The target is a bacterial SnoaL-like polyketide cyclase.

Target sequence: MSTPSPRADLDARTPEQVLDEHLRLSRTGTLDEDLVRNFSPDLVVLTGDGVHRGHAGMRDLAARLRRELPGMEFTYKATVVSGHMAFLEWSTTARNGARVDDGTDSYWIEGGRIVAQTIHYTVIPPQS

Starting minibinder sequence: MEELEDLFSERDIEWFLRLQEEFNRNPSAFSEKTRRIFSQQFRLFKKRIRDPELLARLERRVRR

Predicted structure:
């Protein structure tokens, strides 16, 4: 008796399953695990700063987020999944008091992977 | 000399246009703040596309 390959199992997931795991790994997992399981290597991401590509682009964005919001933990305020599309509203407070109140992502999820994403957030600096 | 840092493939453009279409299909599913944010994001995306005929062709494909 054989089972499908791990990749085939991942490819068969619904957009809701992909989003749920991505959000879980964003809080409790590692970036490497999240990228391998949930993101296409051909991923394109649009932010206010421009266009970011692939897993390397996501690593750069994650590093930036950690610098801006040290010790942050995500609060997921709303999710919407509709066909291939997902939307997320989130917030966070960093240990230094910096905050995001307007976190807003959208996702196109195809073949069990996120292939396109938009990310918006505004960092409110700590009060000095 | 020309730098094209934000070039999108046709597949990239199609994905973002499909996101916009799905967002527009049921706007009441989103808060007003969320609607403003996504509208701005999609506007910025389209400003980065240098070929208006390509954009128009892909918009027609997505809307069928």

All structures and binding effects described here are computed predictions, not measurements.

## Variant 1: positions 6 and 18

The predicted effect on binding of changing the binder's aspartate 6 to glutamine and arginine 18 to alanine is positive. Gln6 gives up a marginal contact with target Gly50 and Val51, while Ala18 still meets target Trp108, so the long arginine appears dispensable. The contacts do not explain the gain. Both substitutions carry forward.

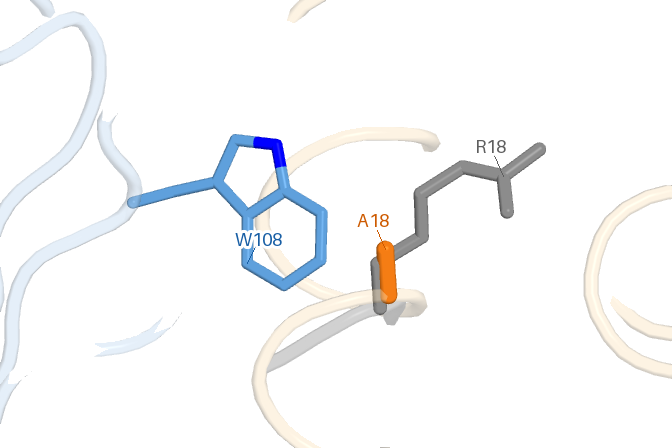
Arginine 18 to alanine beside target Trp108, with the old side chain gray, the new one orange and target residues blue. Dashes in these pictures mark polar contacts in a single prediction; the discussion ignores those that don't recur across predictions.

## Variant 2: positions 16 and 19

Phenylalanine 16 to isoleucine and leucine 19 to methionine on the binder: predicted binding falls below the running best. Met19 keeps the leucine's contacts, but Ile16 loses the ring's hold on target Val44, Leu46, Ala116 and Thr118, the likelier cost.

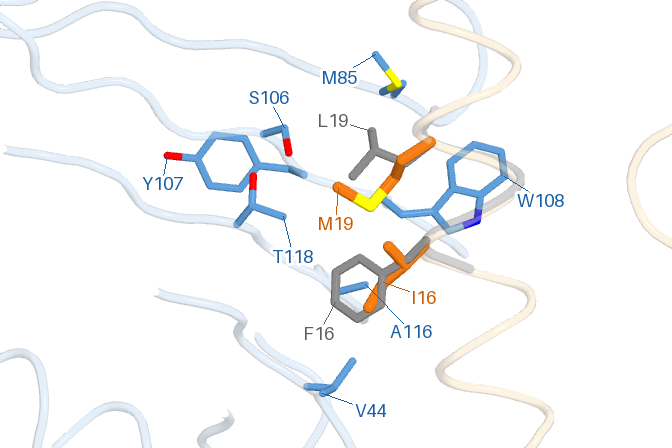
Phenylalanine 16 to isoleucine and leucine 19 to methionine, near target Val44, Met85, Trp108 and Ala116.

## Variant 3: positions 41 and 54

Changing glutamine 41 to asparagine and leucine 54 to tryptophan is expected to leave a far weaker binder. No reliable complex emerges. Asparagine may be too short for Gln41's hydrogen bond to the backbone of target Ile119, though position 54, previously without steady contact, could also matter.

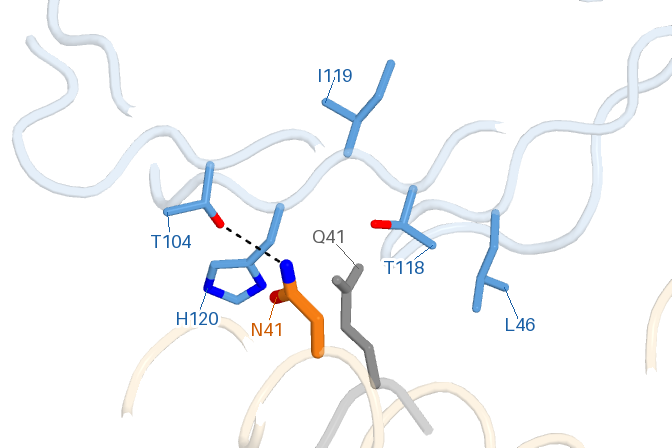
Glutamine 41 to asparagine, near target Thr118, Ile119 and His120.

## Variant 4: positions 34 and 48

Threonine 34 to alanine with arginine 48 to tyrosine has a positive effect on modelled binding. Ala34 loses a hydrogen bond to target Glu89 but rests against it and Phe87. Tyr48 lies against target Leu46, where arginine only grazed nearby residues. Better nonpolar packing may explain the gain, and both substitutions are kept.

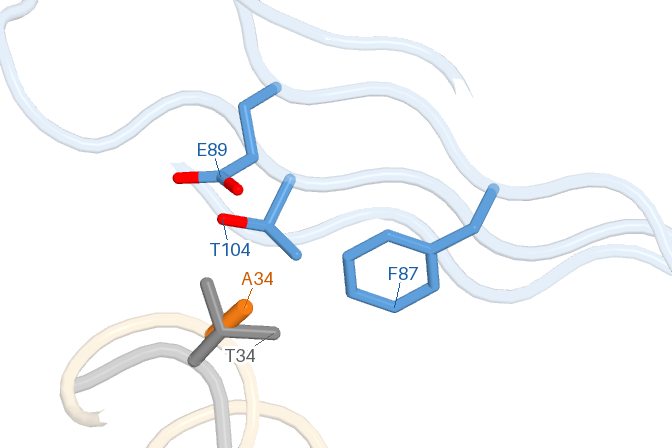
Threonine 34 to alanine, near target Phe87, Glu89 and Thr104.

## Variant 5: positions 12 and 48

Aspartate 12 to leucine and tyrosine 48 to phenylalanine: computed binding drops far below the running best. The binder cannot be placed with confidence. Leucine cannot form Asp12's salt bridge to target Arg53, plausibly a greater loss than the hydroxyl of Tyr48.

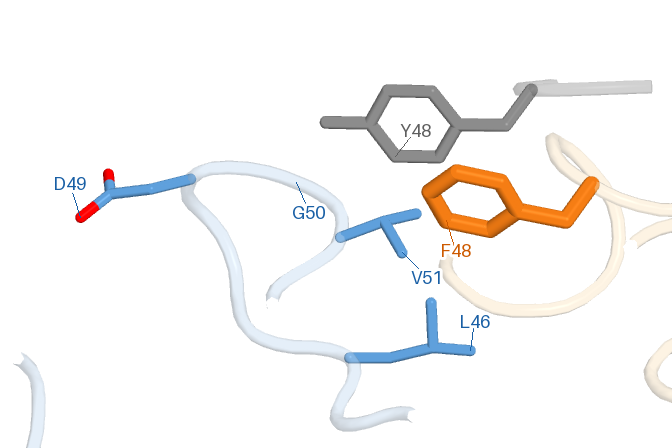
Tyrosine 48 to phenylalanine, near target Leu46 and Gly50.

## Variant 6: positions 19 and 44

Changing leucine 19 to tyrosine and leucine 44 to phenylalanine is predicted to weaken the binder greatly. Its placement becomes uncertain. In the running best, Leu19 nestles against target Met85, Ser106, Tyr107 and Trp108, and Leu44 against target Leu46 and Gly48. A ring may overcrowd one of these sites.

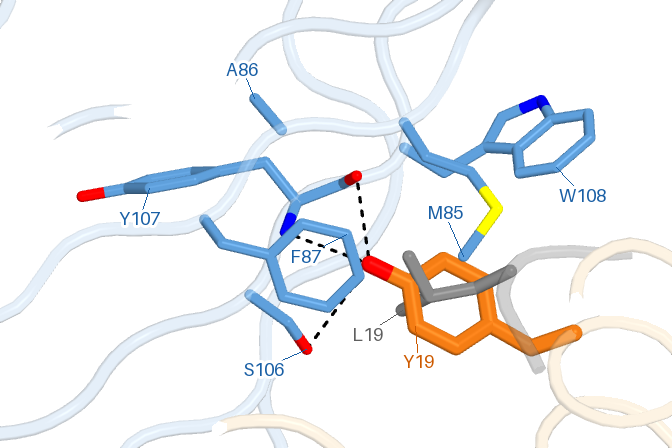
Leucine 19 to tyrosine, near target Met85, Ser106 and Trp108.

## Variant 7: positions 38 and 45

The computed effect of phenylalanine 38 to isoleucine and phenylalanine 45 to tyrosine is strongly negative. Ile38 retains target Phe87 but no longer reaches Ser106, and binder Phe23 loses target Met85. Closer contact between Tyr45 and target Leu46 apparently cannot compensate.

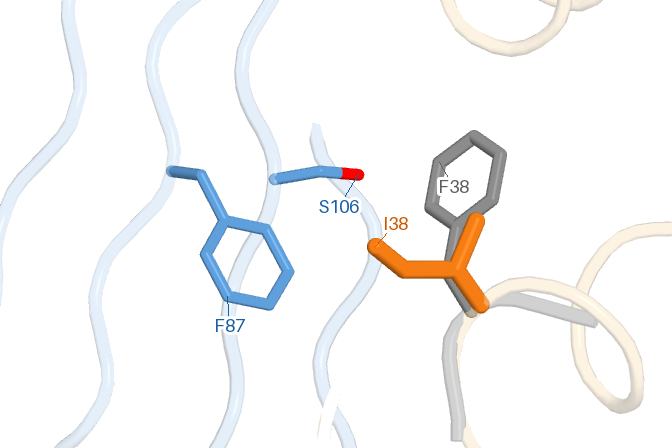
Phenylalanine 38 to isoleucine, near target Phe87 and Ser106.

## Variant 8: positions 12 and 33

Aspartate 12 to glutamate and lysine 33 to glutamine: predicted binding rises above the running best. Glu12 preserves the salt bridge to target Arg53. Gln33 stays against target Asp102 and loses a hydrogen bond to the Asp101 backbone, but removes a positive charge near target Lys77, which may relieve repulsion. Both substitutions carry forward.

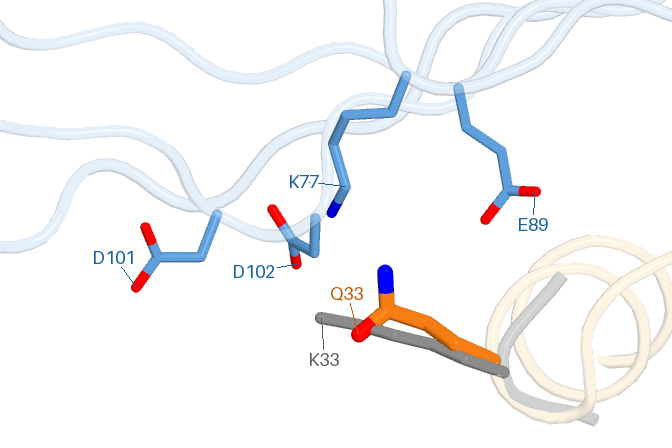
Lysine 33 to glutamine, near target Lys77, Asp101 and Asp102.

## Variant 9: positions 37 and 41

Changing isoleucine 37 to phenylalanine and glutamine 41 to tyrosine is expected to give a weaker binder. Phe37 gains target Phe87 as binder Phe23 loses it. Tyr41 trades hydrogen bonds to target Thr118 and the Ile119 backbone for packing against Leu46 and Thr118, probably a poor exchange.

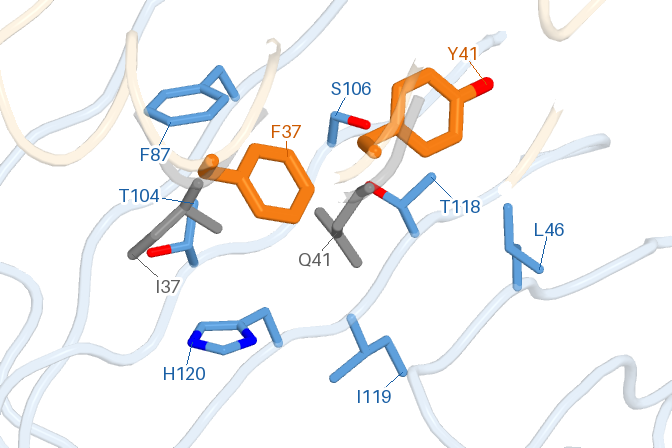
Isoleucine 37 to phenylalanine and glutamine 41 to tyrosine, near target Phe87, Thr118 and His120.

## Variant 10: positions 7 and 30

Leucine 7 to phenylalanine with phenylalanine 30 to glutamine has a strongly negative effect on predicted binding. Phe7 keeps the leucine's contacts and adds packing against target Arg53. Gln30, however, lets go of target Val80, Met85 and Phe87, a hydrophobic patch likely ill suited to an amide.

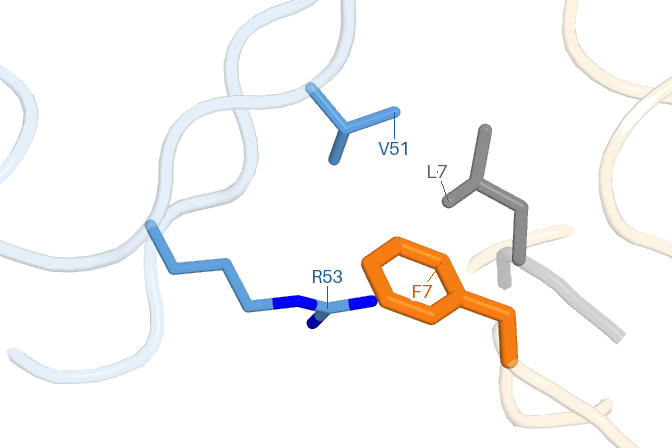
Leucine 7 to phenylalanine, near target Val51 and Arg53.

## Variant 11: positions 8 and 37

Phenylalanine 8 to valine and isoleucine 37 to lysine: modelled binding is sharply down against the running best. Val8 only skims the surface where the ring covered target Val44 and Val51. Lys37 keeps target Thr104 but loses His120. Either loss of packing could contribute.

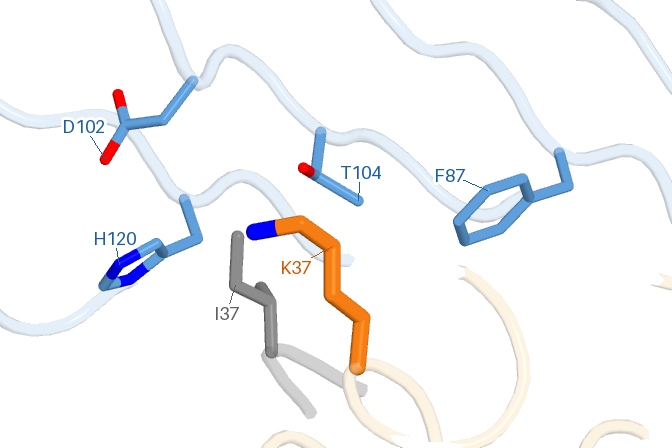
Isoleucine 37 to lysine, near target Thr104 and His120.

## Variant 12: positions 18 and 48

Changing alanine 18 to methionine and tyrosine 48 to valine is predicted to leave about as good a binder. Met18 meets target Trp108 as alanine does. Val48 makes no steady contact, but Tyr48 by now only brushes target Leu46 and Gly50, so there seems little to lose. Neither substitution is kept.

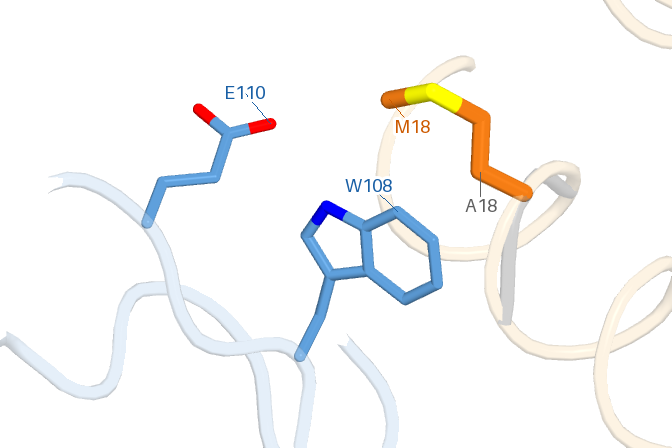
Alanine 18 to methionine, near target Trp108 and Glu110.

## Variant 13: positions 15 and 18

The computed effect of tryptophan 15 to leucine and alanine 18 to methionine is roughly neutral. Both positions still touch target Trp108. Leu15 keeps target Val115 and Ala116 but loses Val44 and a hydrogen bond to Glu110. A new salt bridge from binder Arg11 to that glutamate may compensate. The running best stands.

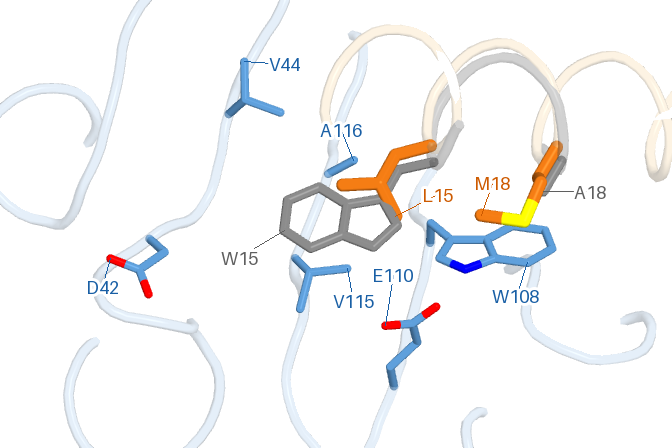
Tryptophan 15 to leucine and alanine 18 to methionine, near target Val44, Trp108 and Glu110.

## Variant 14: positions 8 and 33

Phenylalanine 8 to asparagine and glutamine 33 to arginine: predicted binding falls far below the running best. Asn8 abandons target Val44 and Val51. Arg33 regains the hydrogen bond to target Asp101 but returns a positive charge near Lys77. Lost packing and repulsion may both count.

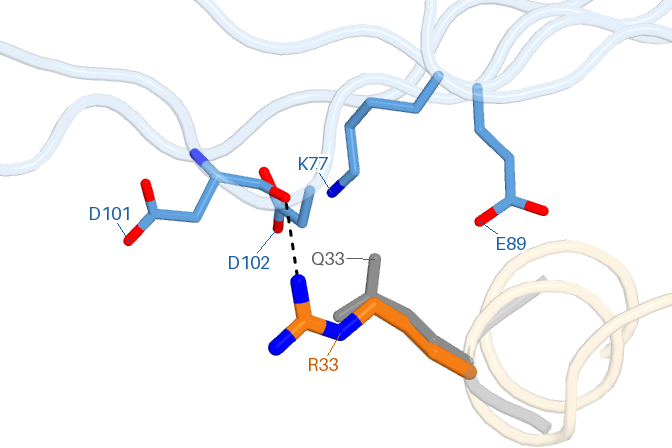
Glutamine 33 to arginine, near target Lys77, Asp101 and Asp102.

## Variant 15: positions 7 and 44

Changing leucine 7 to tyrosine and leucine 44 to phenylalanine is expected to leave binding about equal. Tyr7 loses target Val51 but keeps its backbone hydrogen bond to Arg53, and Phe44 retains target Leu46. This tolerance points to Tyr19 as the likelier problem in variant 6. Neither substitution is kept.

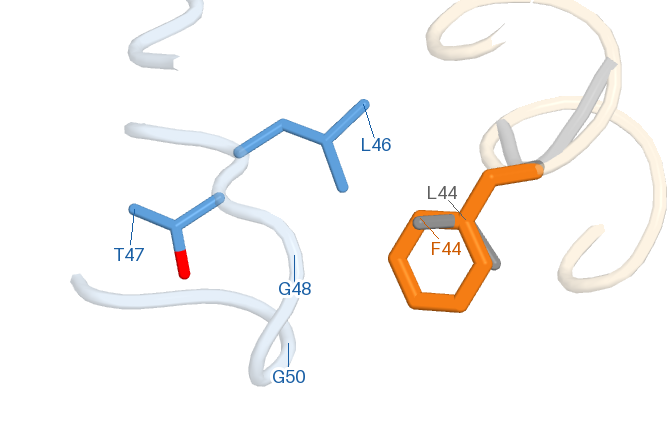
Leucine 44 to phenylalanine, near target Leu46 and Gly48.

## Variant 16: positions 30 and 45

The modelled effect of phenylalanine 30 to tyrosine and phenylalanine 45 to tyrosine is negative. Tyr30 still covers target Val80, Met85 and Phe87, and Tyr45 settles against target Leu46. The contacts offer no clear cause, though hydroxyls may be costly to bury against nonpolar surfaces.

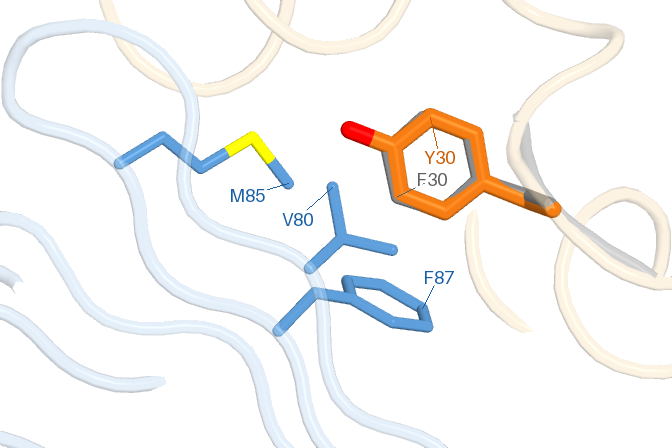
Phenylalanine 30 to tyrosine, near target Val80, Met85 and Phe87.

## Variant 17: positions 19 and 30

Leucine 19 to lysine and phenylalanine 30 to leucine: computed binding is far below the running best. Lys19 hydrogen bonds to target Ser106 but loses Tyr107 and Trp108, while Leu30 falls short of target Met85. A charge in nonpolar surroundings and thinner packing are both plausible causes.

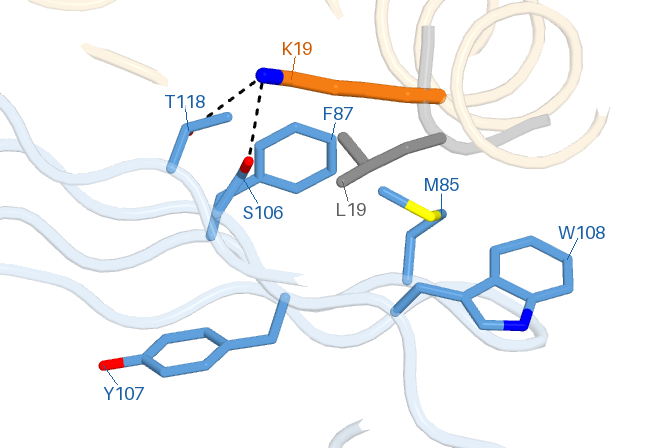
Leucine 19 to lysine, near target Met85, Ser106 and Trp108.

## Variant 18: positions 8 and 41

Changing phenylalanine 8 to glutamine and glutamine 41 to arginine is predicted to give a weaker binder. Arg41 keeps the hydrogen bond to target Ile119 and exchanges the one to Thr118 for one to His120. Gln8 leaves target Val44 and Val51 for Arg53, perhaps the larger cost.

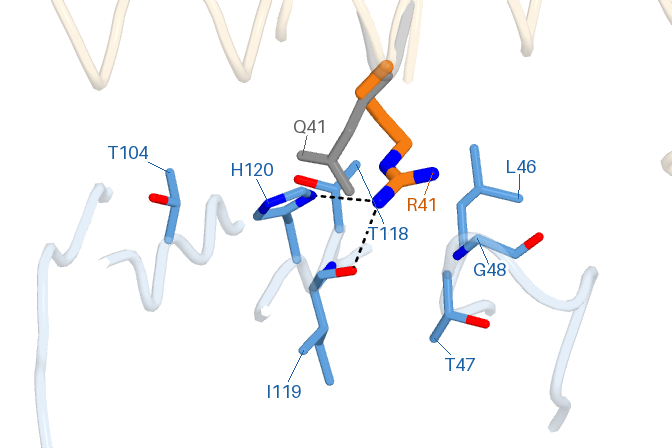
Glutamine 41 to arginine, near target Thr118, Ile119 and His120.

## Variant 19: positions 12 and 41

The predicted effect of glutamate 12 to tyrosine and glutamine 41 to tyrosine is strongly negative. No dependable bound arrangement is found. Tyr12 cannot form the salt bridge to target Arg53, and Tyr41 probably forfeits the hydrogen bonds to target Thr118 and Ile119, as in variant 9.

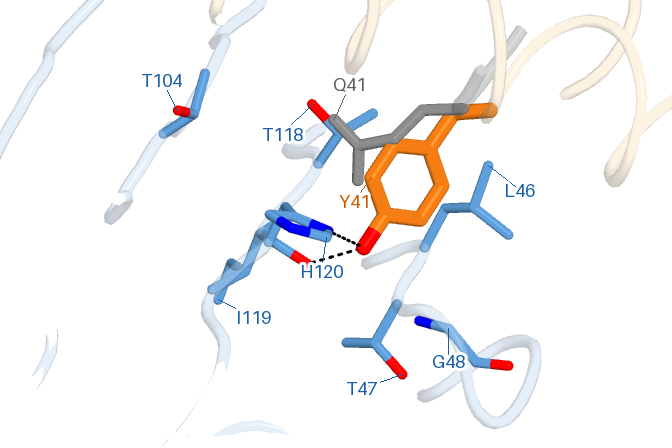
Glutamine 41 to tyrosine, near target Leu46, Thr118 and Ile119.

## The resulting design

Variant 8 is the best overall, with a confidently modelled interface and far better predicted binding than the start. It carries the substituted residues Gln6, Glu12, Ala18, Gln33, Ala34 and Tyr48.

Final sequence: MEELEQLFSEREIEWFLALQEEFNRNPSAFSEQARRIFSQQFRLFKKYIRDPELLARLERRVRR

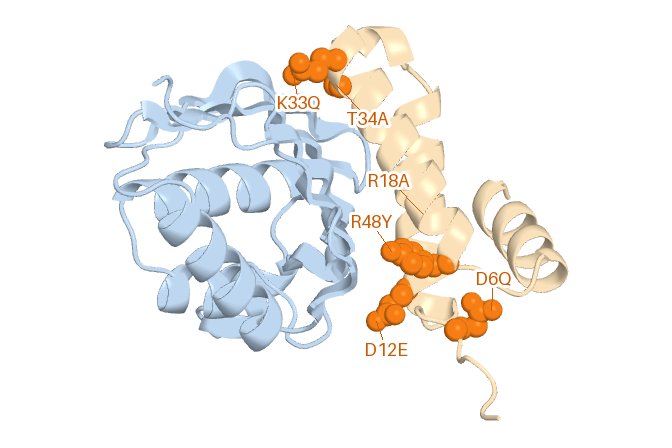
The final complex, with the target pale blue, the binder pale orange and side chains that differ from the start as orange spheres.

## What the target wants

Because substitutions come in pairs, preferences at single positions are inferences. The predictions favor hydrophobic coverage of the target's strands: binder Phe8 and Phe16 around target Val44, binder Leu19 against target Met85 and Trp108, binder Phe23 and Phe30 over target Met85 and Phe87, and binder Ile37 and Phe38 by target Thr104 and Ser106.

They also favor an acidic side chain at binder position 12 for target Arg53, glutamine at 41 for target Thr118 and the Ile119 backbone, and a neutral residue at 33 near target Lys77. Alanine suffices at binder positions 18 and 34, while 7, 15, 44 and 48 accept some other hydrophobic or aromatic residues.

The predictions disfavor smaller or more polar replacements for the binder's phenylalanines at 8, 16, 30 and 38, lysine or tyrosine at 19, positive charge at 33 or 37, and loss of the polar anchors at 12 and 41.